How can a small helical protein cover a broad, oily surface while also accommodating the charged side chains around it? That is the problem posed by this site on a syndetin C-terminal domain-containing protein from flowering plants (Mesangiospermae), where leucine-rich helices carry scattered acidic residues and adjoin a basic loop.

Target sequence: MPFFSLCQVYAPMLFHALVFPCSLVQDLLLGYGLEIVAETLIEGLSRVKRCTDEGRALMSLDLQVLINGLQHFTSVNVKPKLQMVETFIKAYYLPETEYVHWARAHPEYSKNQVVGLVNLVATMKGWKRKNRLDVLEKIE

Starting binder, 66 residues: ESKSLKKKKKILKALEELRRFVENFPNYGDDAGEDGEDGEKLLKKGIKAFKDMEDDLKAAIAAAEN

Modelled complex:
Amino acid sequence: MPFFSLCQVYAPMLFHALVFPCSLVQDLLLGYGLEIVAETLIEGLSRVKRCTDEGRALMSLDLQVLINGLQHFTSVNVKPKLQMVETFIKAYYLPETEYVHWARAHPEYSKNQVVGLVNLVATMKGWKRKNRLDVLEKIE
Amino acid sequence: ESKSLKKKKKILKALEELRRFVENFPNYGDDAGEDGEDGEKLLKKGIKAFKDMEDDLKAAIAAAEN
């Protein structure tokens, strides 16, 4: 089952658990919900075909503000859950020569997600076709 | 106000902040090309799921206050 479908299956179960008085269960389900959101955001980011440097910078800043703000409202450590999204956003700014190593260091992303990121960066930064294909071949 | 009720209110605030971030996603200047309609549908479904979770929690808060 694709991970995006999990949001629709597990959302009703999360609703029921959040109304219960047990704070440990609420914290666990909030943590699980954050993981679902993070995976959904990464999948969406991996399908972007064009962006701007300014948009990626603002998105990264707003995500940092969100992470810091969420810590005021819950004892769940939100930073690890949302760190995957921030790492994926910031990878846009990596030098061309770093993407193969980066991909191998982050097996938590699917190959399609990393290919999507590389294609986005190659398009926006104007990589030579040979260099794009070399990187993609080593990641796939 | 009981500790359980205060916890529910804090969780509601956390969900609202997260939903607002997700709602801003289309405003960052991204272009998904042909995939944009599918990605937009998935984002809208996710936002609806957040709102449904928030509405249930609001109802539980209201019930606990009465």
């Amino acid at each position: 089952m694709p991970f995006f479908s999990l949001c629709q299956v597990y959302a009703p179960m999360l609703f029921h658990a959040l109304v219960f008085p047990c704070s440990l269960v609420q914290d666990l389900l909030l943590g699980y919900g954050l993981e679902i959101v993070a995976e959904t955001l990464i999948e969406g980011l991996s399908r972007v075909k064009r962006c701007t440097d300014e948009g990626r910078a603002l998105m990264s800043l707003d995500l940092q503000v969100l992470i810091n703000g969420l810590q005021h409202f819950t004892s769940v450590n939100v930073k690890p859950k949302l760190q995957m999204v921030e790492t994926f956003i910031k990878a846009y700014y990596l030098p061309e020569t770093e993407y193969v190593h980066w991909a191998r260091a982050h097996p938590e992303y699917s190959k399609n997600q990393v290919v999507g990121l590389v294609n986005l960066v190659a398009t926006m930064k104007g990589w030579k076709r040979k260099n794009r294909l070399d990187v993609l071949e080593k990641i796939e | 106000e009981s500790k359980s009720l205060k916890k529910k209110k804090k969780i509601l605030k956390a969900l609202e902040e997260l939903r607002r971030f997700v709602e801003n996603f289309p405003n960052y200047g991204d272009d998904a090309g042909e995939d944009g309609e599918d990605g937009e549908k998935l984002l809208k479904k996710g936002i609806k799921a957040f709102k449904d979770m928030e509405d249930d929690l609001k109802a539980a808060i209201a019930a606990a206050e009465n």

Nothing here is measured: the structures and the effects on binding are computed, and are presumably reasonable guesses. The binder has two helices joined by a loop. Each design modifies the running best, initially the starting binder, and is compared with it.

What does K45H do in the binder's second helix?

Prediction: A loss in predicted binding. Lysine only grazes target Q8, whereas histidine rests against target F3 and F4. Meanwhile, the salt bridge from binder D30 to target R56 disappears, which may outweigh the new packing.

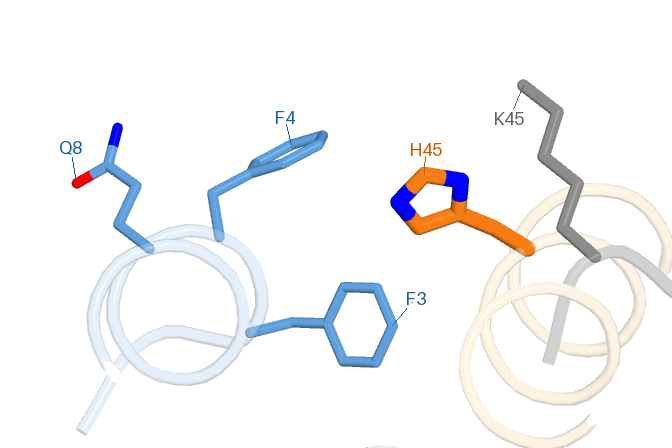
K45H near target F3, F4 and Q8, with the old side chain gray, the new one orange and target residues blue. These views use one predicted model apiece and draw its polar contacts as dashes; the discussion ignores those that don't recur across predictions.

How does L42A, in the same helix, fare?

Prediction: The result is a predicted loss. Leucine lies against target F4, while alanine meets target E43 in a shifted pose. The binder loop also loses contacts with target V48, K49 and R56, so leucine's bulk may help seat the binder.

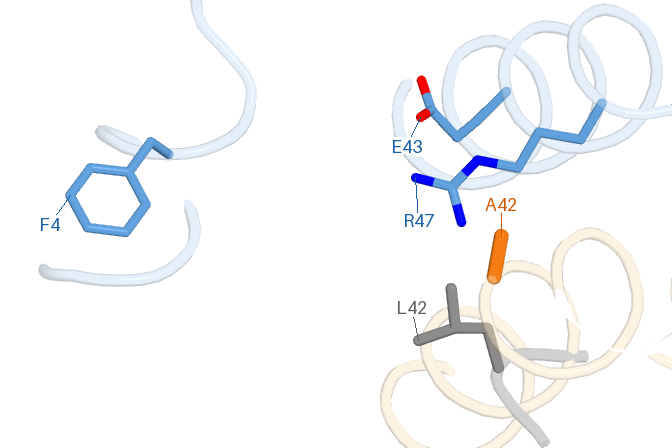
L42A with target F4, E43 and R47.

What follows from A32D in the binder loop?

Prediction: This design shows a predicted loss. Alanine brushes target R47, V48 and K49, but aspartate finds no lasting partner. The pose shifts and neighboring loop contacts break, suggesting that nearby positive charge is not enough to justify another acid.

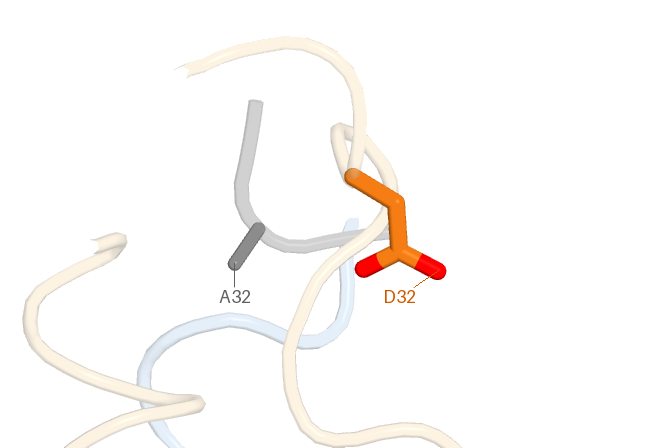
A32D, with the old binder laid onto the new pose and no target residue close enough to draw.

What happens with F25Y in the first helix and A49V in the second?

Prediction: Together they bring a large predicted loss. Binder F25 sits among target L41, L45 and M59. Tyrosine gives up M59 and hydrogen-bonds to the backbone of target G44 and L45, while binder V49 reaches target I36. A hydroxyl may suit this greasy patch poorly, though neither replacement is tested alone.

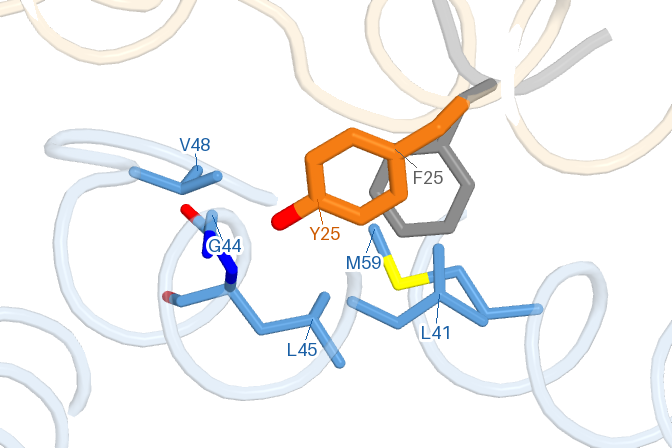
F25Y among target L41, G44, L45, V48 and M59.

What does S4A do near the binder's N terminus?

Prediction: A large predicted gain makes this the running best. Serine scarcely reaches target P21, and alanine scarcely reaches target Q26, so direct contacts do not explain it. Nearby, binder K7 gains a hydrogen bond to target S23, and binder K8 and A14 settle against target Q26 and L30, respectively. Alanine's preference for helices may steady this segment.

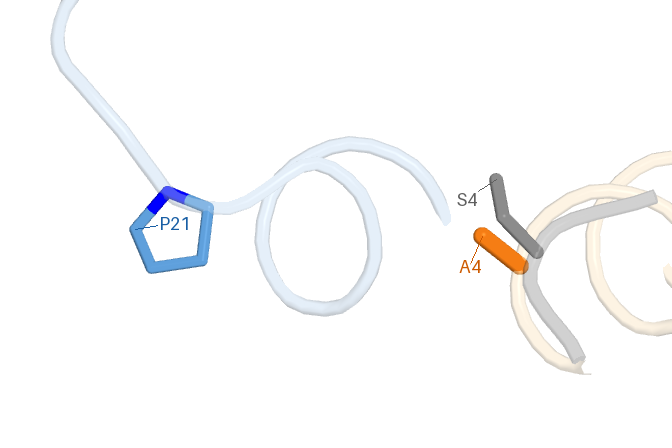
S4A beside target P21.

How does A4L fare together with Y28T in the loop?

Prediction: The pair gives a large predicted loss. Binder L4 reaches target P21 and S23, which alanine does not pack against. Threonine, however, keeps neither tyrosine's packing against target L58, M59 and D62 nor its hydrogen bond to D62. That vacancy is a plausible cause, although the two effects cannot be separated.

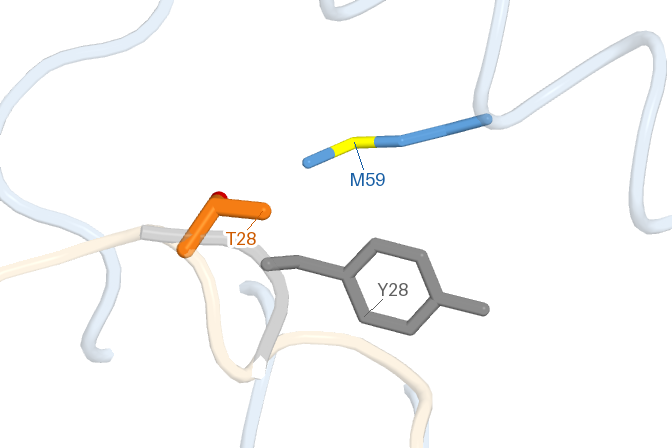
Y28T near target M59, with the old binder laid onto the new pose.

What is the effect of the loop replacement D31Q?

Prediction: The predicted loss is large. Both residues make backbone hydrogen bonds with target K49 and R50, and glutamine also leans on R50. Yet a negative charge vanishes beside two basic residues, and binder D35 loses its salt bridge to target K49. Weaker electrostatic attraction may be responsible.

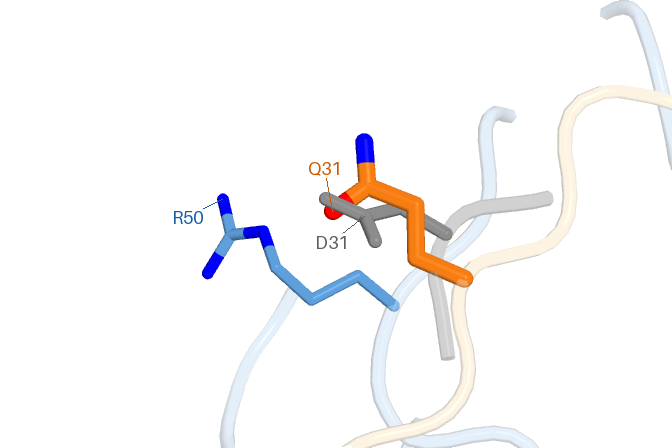
D31Q beside target R50.

What comes of K13T in the first helix with Y28R in the loop?

Prediction: A large predicted loss follows. Binder position 13 touches target F73 with either side chain, but R28 has no stable contact in this design. Losing tyrosine's hold on target L58, M59 and D62 is the likelier explanation, without clearing K13T.

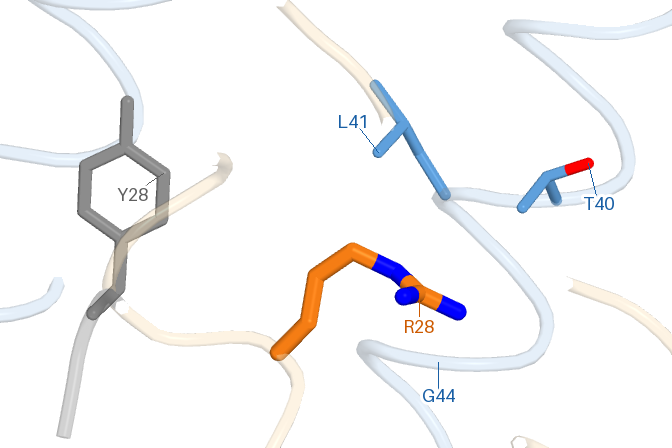
Y28R with target T40, L41 and G44, the old binder laid onto the new pose.

How does the first helix respond to E17A?

Prediction: With a large predicted loss. Glutamate only skims target L66, L70 and F73, and alanine still skims the first two, so local contacts explain little. The pose shifts, however, and binder K7, K8 and I11 each lose an interaction, suggesting an indirect role in positioning the helix.

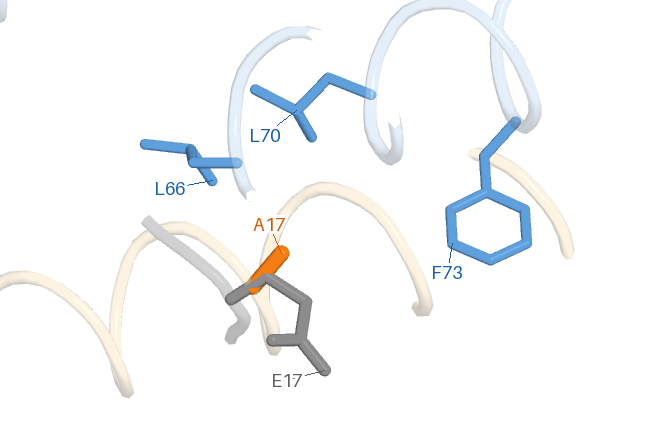
E17A near target L66, L70 and F73.

What do G29Y in the loop and K45M in the second helix do?

Prediction: Predicted binding is about unchanged, and neither is kept. Glycine hardly meets target R50 and C51, whereas tyrosine lies against target V48 and C51. Methionine preserves lysine's contact with target F4. Binder D30 loses its hold on target V48 and R56, perhaps cancelling the added packing.

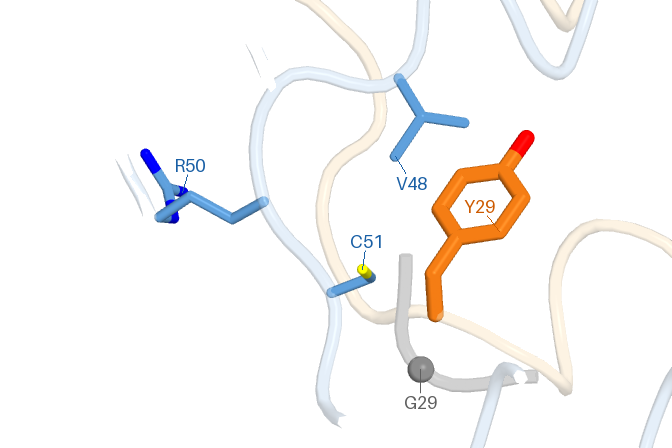
G29Y with target V48, R50 and C51.

What happens with D31N in the loop?

Prediction: It registers a large predicted loss. No reliable pose emerges, so the fate of the backbone bonds to target K49 and R50 is uncertain. Asparagine is close to aspartate in size but, like glutamine, is neutral, which points toward charge as the important property.

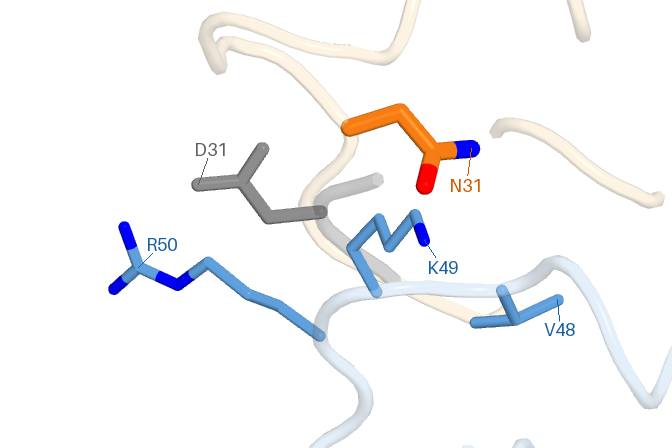
D31N with target V48, K49 and R50.

How do L15V in the first helix and D35N in the loop fare?

Prediction: This combination produces a large predicted loss. Binder L15 rests on target L30, while the shorter valine merely grazes target L18. Asparagine forfeits the salt bridge to target K49, and the pose shifts. Either reduced packing or lost charge could be responsible.

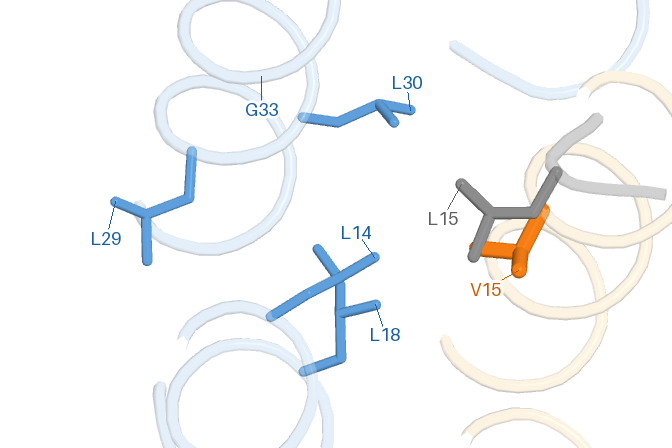
L15V among target L14, L18, L29, L30 and G33.

What does D30F do in the loop?

Prediction: It yields a predicted gain and joins S4A in the running best. Aspartate touches target V48 and forms a salt bridge with target R56. Phenylalanine nestles among target L45, V48, C51, R56 and M59. Covering this largely nonpolar pocket appears to be worth more than the ion pair.

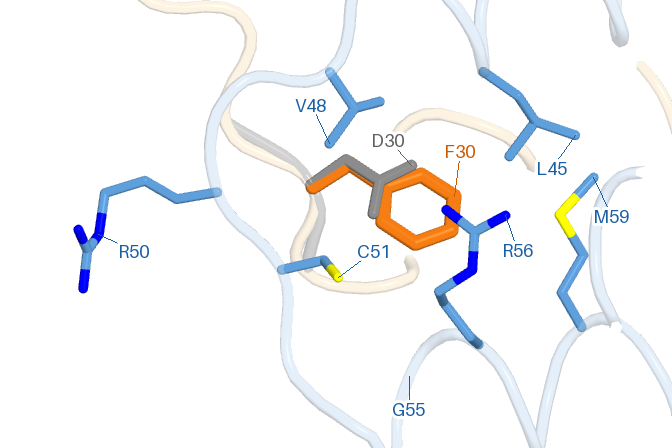
D30F among target L45, V48, C51, R56 and M59.

What comes of G39L and F50L, both in the second helix?

Prediction: The outcome is a predicted gain, and both are carried forward. Glycine is just within reach of target R47, while binder L39 covers target G44. Binder L50 keeps phenylalanine's contacts with target G33, I36 and V37. Extra packing and a steadier helix may contribute, but neither replacement can take sole credit.

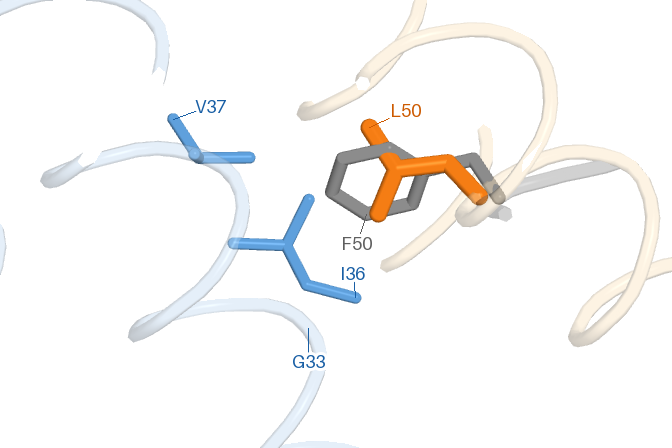
F50L against target G33, I36 and V37.

What happens when L15F in the first helix accompanies Y28R?

Prediction: There is essentially no predicted change, and the running best stands. Phenylalanine retains leucine's contacts with target L29 and L30 and adds G33. Arginine loses target L58 but lies against M59 and forms a salt bridge with D62. Finding these partners may explain why it is tolerated here, unlike in the earlier design with K13T.

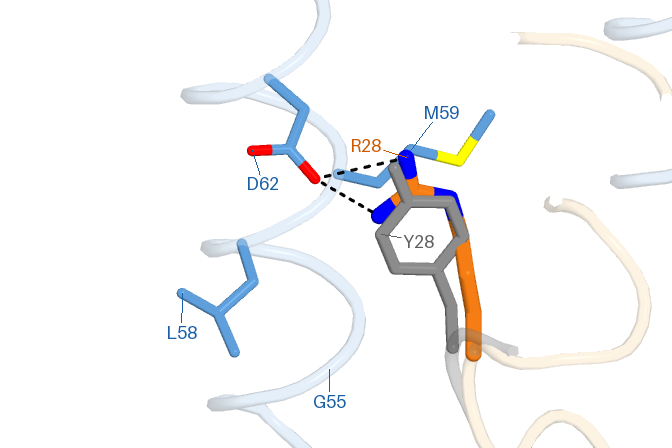
Y28R with target G55, L58, M59 and D62.

How do F30M in the loop and A49Y in the second helix fare?

Prediction: Modelled binding stays about level, so neither is adopted. Methionine keeps phenylalanine's contacts except target C51. Tyrosine retains alanine's contact with target I36 and adds F4 and C7. The pocket seems to accept another hydrophobic side chain, though opposing effects could be cancelling.

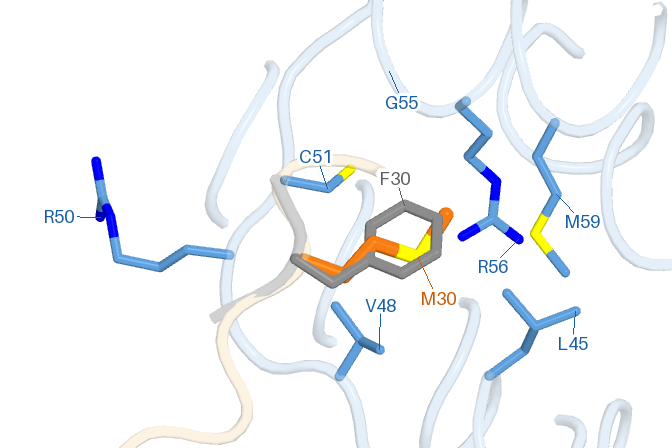
F30M among target L45, V48, C51, R56 and M59.

The best design overall carries S4A, D30F, G39L and F50L. It shows a large predicted gain over the start, with a confidently modelled interface.

Final sequence: ESKALKKKKKILKALEELRRFVENFPNYGFDAGEDGEDLEKLLKKGIKALKDMEDDLKAAIAAAEN

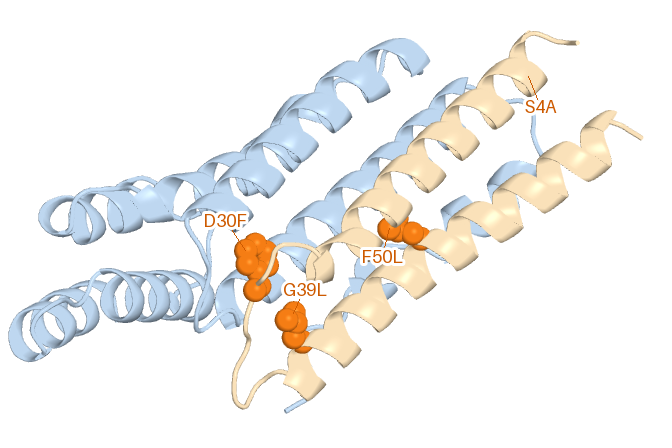
The final complex, with the target pale blue, the binder pale orange and side chains that differ from the start as orange spheres.

What does this target want from a binder? The predictions favor a hydrophobic center, with binder L15, L18, F21, V22 and F25 covering target residues including L30, V37, L41, L45 and M59. In the second helix, they favor leucine at binder position 42 and the pair L39 and L50. Binder position 30 suits a large nonpolar side chain, phenylalanine or possibly methionine. Position 28 suits one that reaches target M59 and bonds to target D62, as tyrosine does and arginine does in only one setting.

At the edges, the predictions favor an acid at binder position 31, and probably 35, facing the target's basic loop. They also favor alanine at binder position 4, with binder K7 engaging target S23 and D27. They argue against neutralizing binder D31, adding an acid at 32, placing histidine at 45, or trimming E17 or L42 to alanine, and less certainly against tyrosine at 25. Extra contacts alone do not ensure a predicted gain, so each replacement is best judged by its effect on the whole interface.